# Nanobody substitutions against a Mytilus UspA domain protein

The surface this nanobody covers on its target, a UspA domain-containing protein from Mytilus, includes the N-terminal tail, the end of a helix, neighbouring loops and nonpolar strand residues.

Target sequence: MAGTGKLVLISVDGSKHADYALEFYAKQIKAPGDKLTLLHIPQLYSMKDASPGIMQDLMQKMKAGADEMKARYVAKMAELGLQGDVQIGFGDPGEQICAFAAKTHAAIIIMGTRGLGAIRRTIMGSVSDYVLHHSHVPVLICHN

Starting binder: EVQLVESGGGLVQAGGSLRLSCVASGIISSLGGTAWYRQPPGNERDWVATILAGIIFYADSVKGRFTVSRDNAKNTLYLQMNSLEPEDTATYYCWDQRSEIWGQGTLVTVSS

The predicted pose of the binder on its target:
Amino acid sequence: MAGTGKLVLISVDGSKHADYALEFYAKQIKAPGDKLTLLHIPQLYSMKDASPGIMQDLMQKMKAGADEMKARYVAKMAELGLQGDVQIGFGDPGEQICAFAAKTHAAIIIMGTRGLGAIRRTIMGSVSDYVLHHSHVPVLICHN
Amino acid sequence: EVQLVESGGGLVQAGGSLRLSCVASGIISSLGGTAWYRQPPGNERDWVATILAGIIFYADSVKGRFTVSRDNAKNTLYLQMNSLEPEDTATYYCWDQRSEIWGQGTLVTVSS
């Protein structure tokens, strides 16, 4: 078992593109000593003008979705023979990914080209485009 | 089969520079990636730097002082080490991600 390794941050959202990025890491990038963190940032609903009851329901749905995503990627890592941590972040996805990478001193950010809600006409989703242009650490965009 | 041979280690004073080489025999894919690790005396191997698909990234402890480069025609990976410190004393290894093969290492000693 190697000592200190590189910290690898992978952005995940349940999309096929995120899954491809994780699989690519497992097969082509993983190295001795790596510290792997998967970061999921749930999609925020607009809570402007929401009643207290609607706001509570939306928060419960967001928490349940985050829990489900965490469980999904814990299982996926086990299937791929990976050890790592799944973290849930809150806020604007692009900003939070860049902030998390800087705070944790990630050596690299890995992500897919698009997420769950990607528009077919775009080659790259808005989150990955933001991260590529604003990150202070290397970014690997995996295109399938 | 891939074999990796590191060279270029030696004794150097603090503040000095060394360039290490890792020569590969066999086929090395640019996508497979190659990394430098180092093992200080009495310690575990620590990651130093990686080159993968043209992306180069470094451990914080060496960033700005070490530079990785690659010569595909010679199947050689280089590690240029500048502003060396006593804490950089270690046996340096290259590692090929595709084959998961280590080299035998080259010793770098940085004196005060």

All structures and outcomes here are computed, not measured. Numbering runs sequentially along each chain, not by an antibody scheme. Each trial alters the incumbent, the best binder so far.

## W95F

Trp95 in CDR3 rests against target Ala31 and Pro32. What's the verdict on W95F?

Unfavourable, with weaker predicted binding. Phe95 keeps only Pro32, suggesting that the smaller ring covers this loop less well.

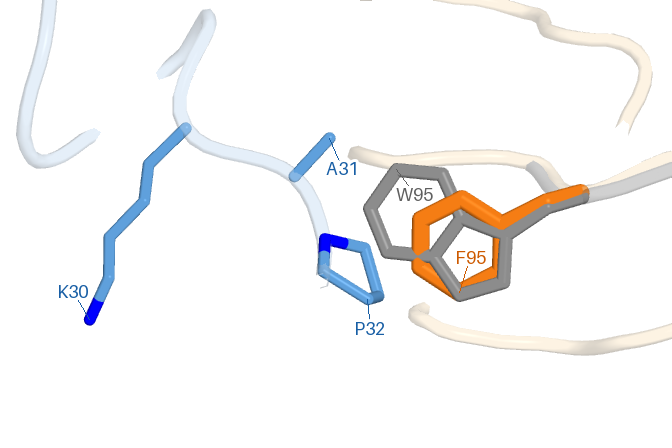
W95F beside target Ala31 and Pro32, with the old side chain gray, the new orange and the target blue. The close-ups each come from a single predicted structure, whose polar contacts are dashed; only those that persist from model to model count as bonds in the text.

## F57V

Phe57 in CDR2 touches target Lys6, Ala107, Ile108 and Pro138. Does F57V improve, impair or maintain binding?

It improves predicted binding and is kept. Val57 touches only Ala107 and Pro138, so an aliphatic group may fit better despite reaching less surface.

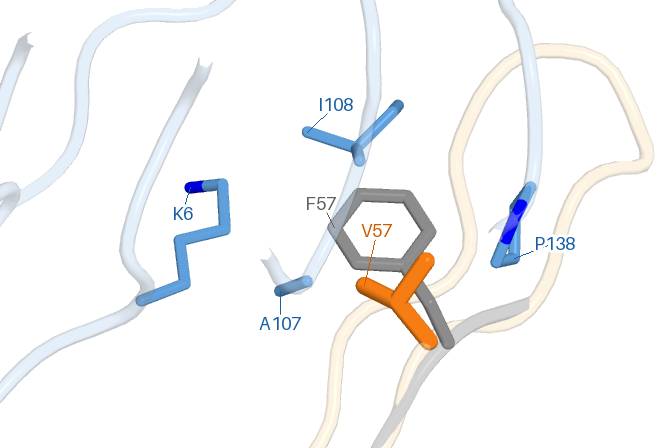
F57V beside target Lys6, Ala107, Ile108 and Pro138.

## G32H and V57L

Gly32 in CDR1 grazes target Gln28; Val57 meets target Ala107 and Pro138. Does the G32H/V57L variant bind more tightly than the incumbent?

Yes, it is predicted to, and both substitutions stay. His32 lies against Gln28, binder Gly33 gains a backbone hydrogen bond there, and Leu57 reaches target Lys6, Ile108 and Pro138. Either substitution could be responsible.

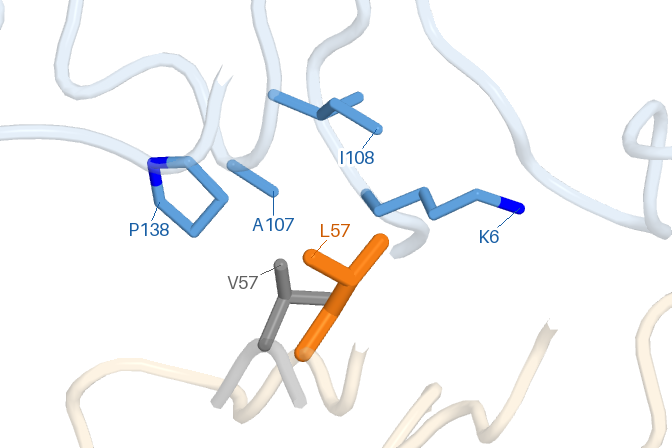
V57L beside target Lys6, Ala107, Ile108 and Pro138.

## L57I

Leu57 contacts target Lys6, Ile108 and Pro138. What's the verdict on L57I?

Neutral: predicted binding is about the same, so leucine stays. Ile57 meets target Ala107 and Ile108, apparently comparable nonpolar packing.

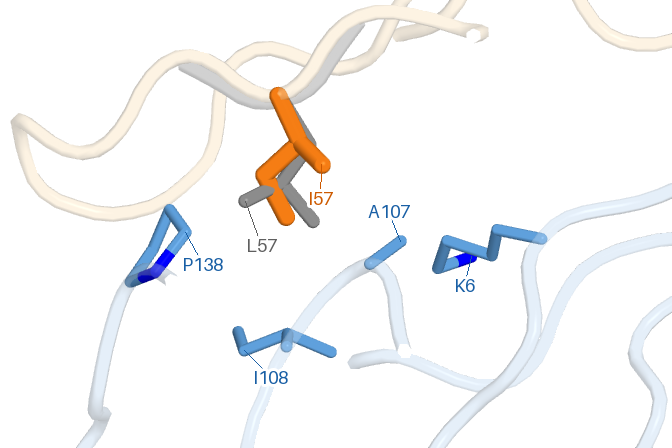
L57I beside target Lys6, Ala107, Ile108 and Pro138.

## T50A

Thr50 in CDR2 only brushes target Lys6. Does T50A improve, impair or maintain binding?

It roughly maintains predicted binding and is not kept. Ala50 has no stable contact. Binder His32 and Gly33 release target Gln28, perhaps offset by new hydrogen bonds elsewhere and by binder Ala53 meeting target Phe24.

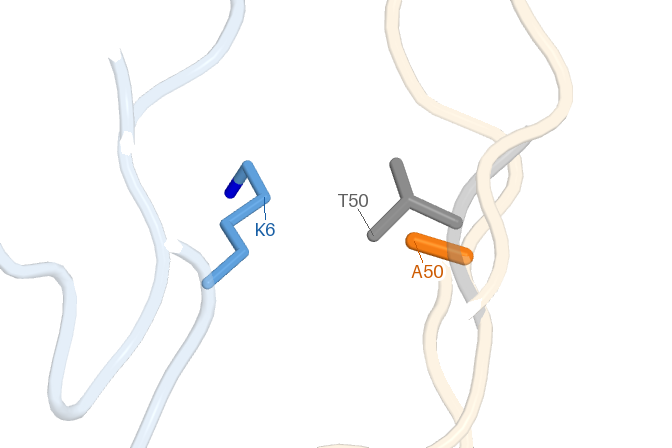
T50A beside target Lys6.

## L52W

Leu52 in CDR2 sits against Ile29 of the target helix. Does L52W tighten binding?

No; modelled binding is weaker. Trp52 keeps Ile29, adds target Phe24, Gln28 and Leu140, and hydrogen-bonds to Gln28's backbone. These added contacts do not explain the loss.

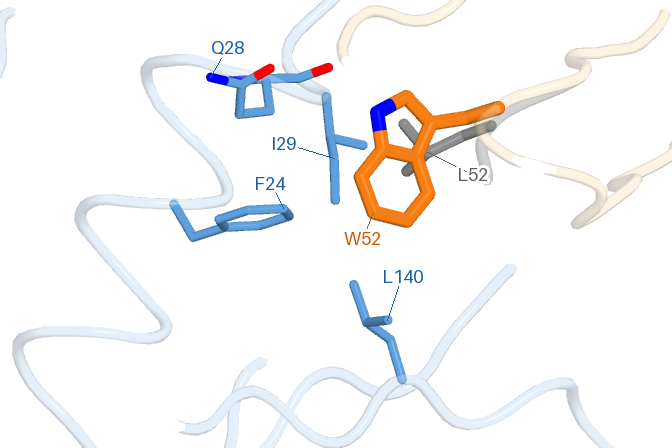
L52W beside target Phe24, Gln28, Ile29 and Leu140.

## L52I and I55L

In CDR2, Leu52 touches target Ile29 and Ile55 touches target Leu140. What's the verdict on L52I with I55L?

Favourable: predicted binding improves, and both carry forward. Each keeps its partner, while binder Leu31 gains a backbone hydrogen bond to target Gln28. Altered branching at either position may refine the fit.

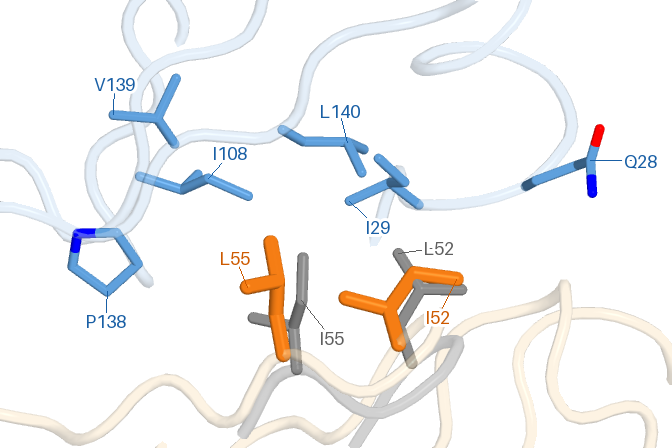
L52I and I55L beside target Gln28, Ile29 and Leu140.

## L57V and W95F

Leu57 meets target Lys6, Ile108 and Pro138; Trp95 covers target Ala31 and Pro32. Do L57V and W95F improve, impair or maintain binding?

They impair predicted binding. Val57 loses Lys6, Phe95 keeps both partners, and CDR1 releases target Gln28. The first trial makes W95F the likelier cause.

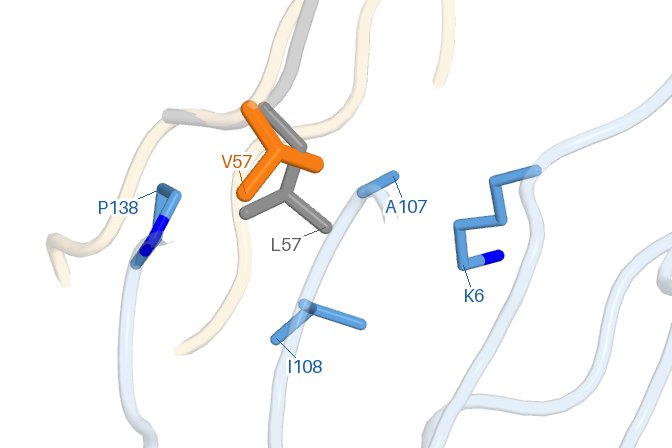
L57V beside target Lys6, Ile108 and Pro138.

## L55I and Q97P

Leu55 touches target Leu140. Gln97 in CDR3 hydrogen-bonds to target Lys27's backbone and lies along Gln28 and Ile29. Does L55I with Q97P tighten binding?

No; computed binding weakens. Ile55 keeps Leu140, but Pro97 retains only Gln28. Proline cannot donate the hydrogen bond, which may contribute.

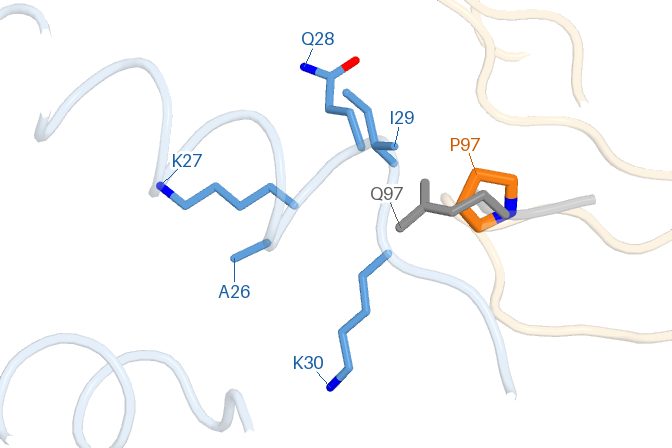
Q97P beside target Lys27, Gln28 and Ile29.

## L31H and Q97Y

Leu31's backbone bonds to target Gln28, while Gln97 engages target Lys27 through Ile29. What's the verdict on L31H with Q97Y?

Unfavourable, with weaker binding expected. Tyr97 hydrogen-bonds to target Lys6 and touches Ile29 and Ala31, but binder His31 finds no lasting partner. Losing the hold on Lys27 and Gln28 may outweigh the gains.

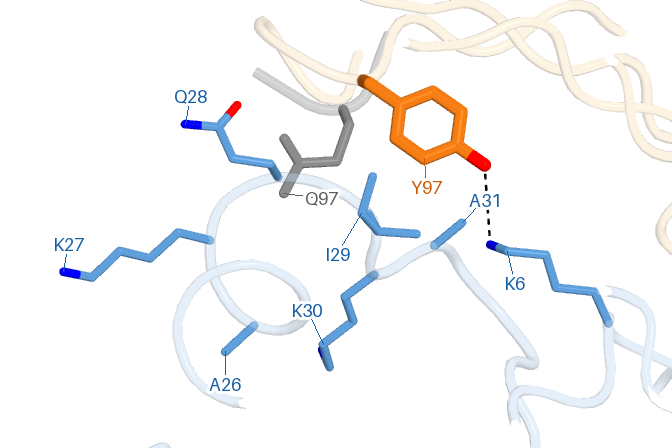
Q97Y beside target Lys6, Lys27, Ile29 and Ala31.

## I52S and W95Y

Ile52 contacts target Ile29, and Trp95 covers target Ala31 and Pro32. Do I52S and W95Y improve, impair or maintain binding?

They greatly impair predicted binding. Tyr95 keeps both partners, Ser52 trades Ile29 for a hydrogen bond to target Gln28's backbone, and CDR1 releases Gln28. Reduced nonpolar surface at either position could matter.

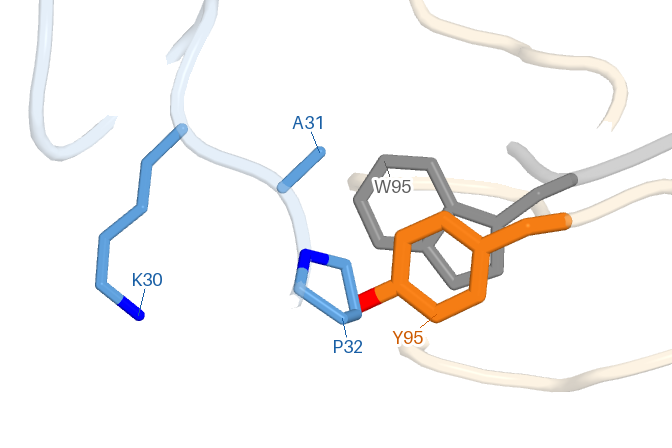
W95Y beside target Ala31 and Pro32.

## I52A and L55F

Ile52 and Leu55 meet target Ile29 and Leu140, respectively. Does I52A with L55F tighten binding?

No; predicted binding is weaker. Ala52 loses stable contact, while Phe55 spans target Ile29, Ile108 and Leu140. A larger neighbour apparently cannot replace isoleucine's packing, or itself fits poorly.

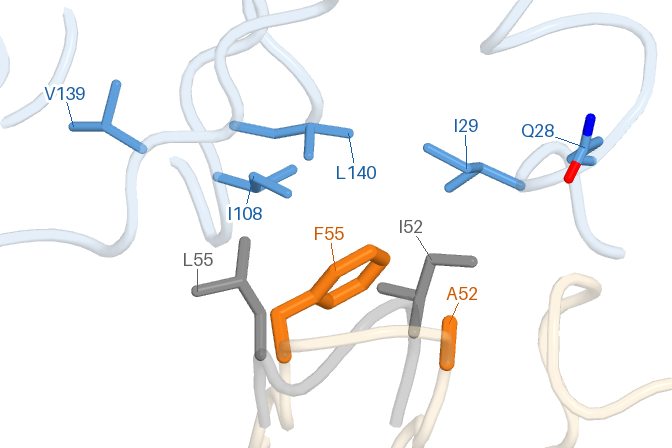
I52A and L55F beside target Ile29, Ile108 and Leu140.

## L31R and H32Y

Binder Leu31 and His32 both engage target Gln28. What's the verdict on L31R with H32Y?

Strongly unfavourable, with far weaker modelled binding. The nanobody shifts: Arg31 hydrogen-bonds to target Ser135's backbone and Tyr32 meets target Leu132. These contacts seem a poor exchange for the helix.

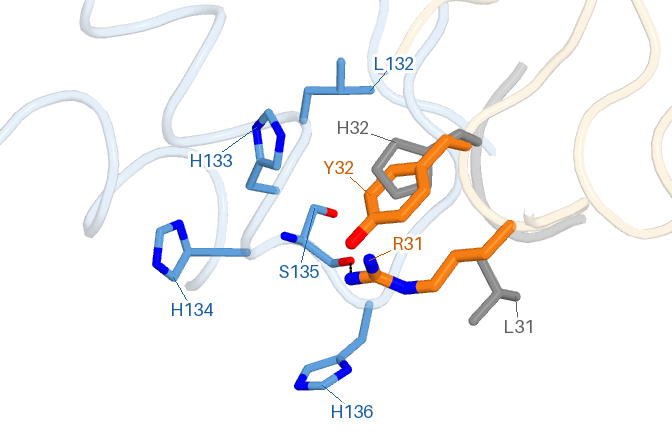
L31R and H32Y beside target Leu132 and Ser135, with the old binder overlaid on the new pose.

## W95F on the current incumbent

Trp95 still covers target Ala31 and Pro32. Does W95F now improve, impair or maintain binding?

It impairs predicted binding. Phe95 keeps both partners, but CDR1 releases target Gln28, and new hydrogen bonds elsewhere apparently cannot compensate. Tryptophan's bulk may help seat the binder.

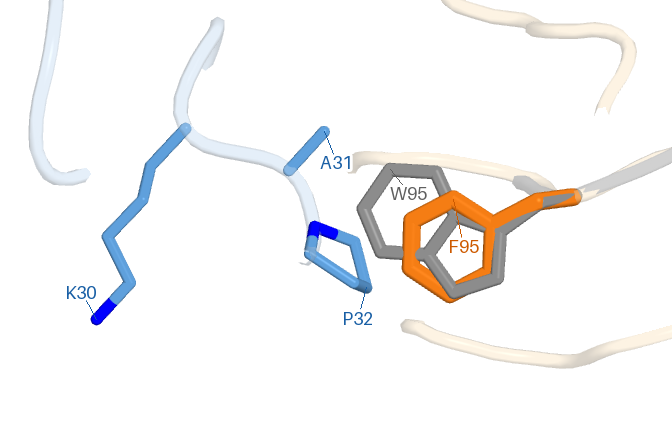
W95F beside target Lys30, Ala31 and Pro32.

## L55T and I56R

Leu55 touches target Leu140, while Ile56 skims target Pro138. Does L55T with I56R tighten binding?

No; weaker binding is predicted. Both new residues merely graze Pro138. Smaller, more polar threonine loses Leu140, a plausible cause, though arginine's charge may also matter.

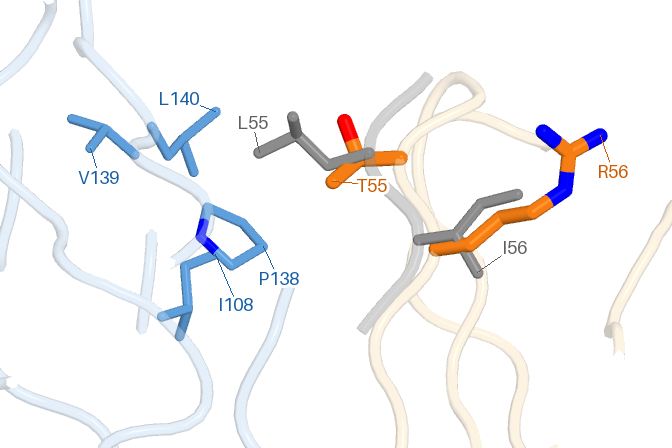
L55T and I56R beside target Pro138 and Leu140.

## L57V

Leu57 contacts target Lys6, Ile108 and Pro138. What's the verdict on L57V alone?

Neutral: computed binding is essentially unchanged, and leucine stays. Val57 keeps Ile108 and Pro138, so its Lys6 contact seems dispensable. This hints that G32H drove the earlier G32H/V57L gain.

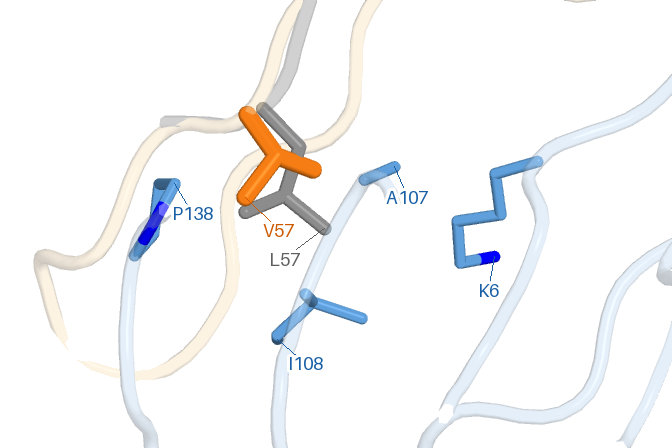
L57V beside target Lys6, Ile108 and Pro138.

## L31E

Leu31 hydrogen-bonds through its backbone to target Gln28. Does L31E improve, impair or maintain binding?

It roughly maintains predicted binding, leaving the incumbent in place. Glu31 preserves the bond, presumably because it requires no particular side-chain group.

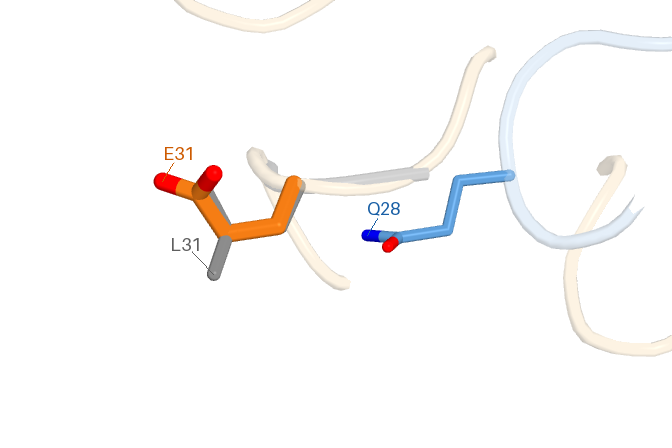
L31E beside target Gln28.

## L31Y and L55A

Leu31 bonds to target Gln28, and Leu55 touches target Leu140. Does L31Y with L55A tighten binding?

No; predicted binding is far weaker. Tyr31 only skims Gln28, and Ala55 loses Leu140, just brushing target Pro138. Both the lost bond and the lost packing may contribute.

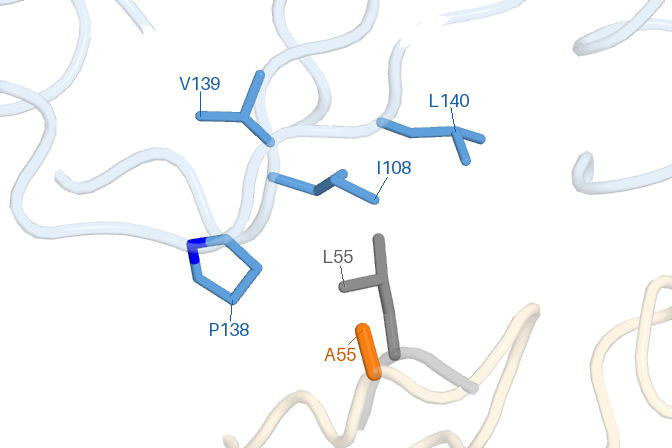
L55A beside target Pro138 and Leu140.

## What the target wants

The best design carries G32H, L52I, I55L and F57L, and is predicted to bind far better than the start.

Final binder: EVQLVESGGGLVQAGGSLRLSCVASGIISSLHGTAWYRQPPGNERDWVATIIAGLILYADSVKGRFTVSRDNAKNTLYLQMNSLEPEDTATYYCWDQRSEIWGQGTLVTVSS

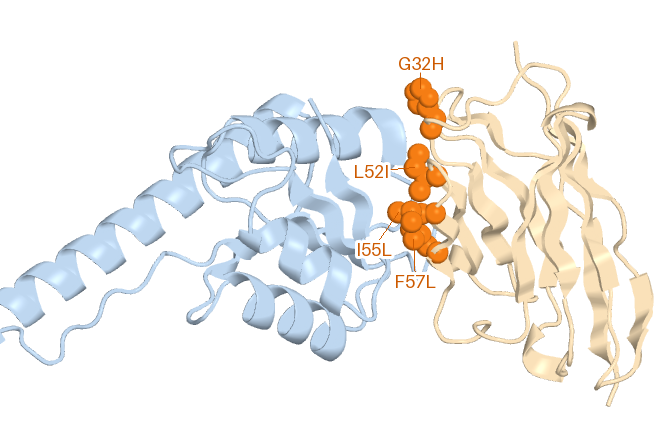
The final complex, with the target pale blue, the binder pale orange and substituted side chains as orange spheres.

The modelled interface rests partly on framework residues that no trial varies. Binder Glu44 through Trp47 run along the target's N-terminal tail, making backbone hydrogen bonds. Tyr37 and Trp102 meet target Pro32, and Asp60 bonds to target His105.

In CDR2, the predictions favour branched aliphatic side chains: isoleucine at 52 against target Ile29, leucine at 55 against target Leu140, and leucine, isoleucine or valine at 57 near target Ile108. In CDR3, they favour Trp95 over target Ala31 and Pro32, and Gln97 donating a hydrogen bond at the helix end. In CDR1, they favour His32 against target Gln28, flanked by backbone hydrogen bonds, with leucine or glutamate at 31.

They disfavour tryptophan at 52 and phenylalanine at 57 or 95. Shrinking 52 or 55, replacing Gln97, and placing an aromatic residue or arginine at 31 also look risky, though that evidence comes only from paired substitutions.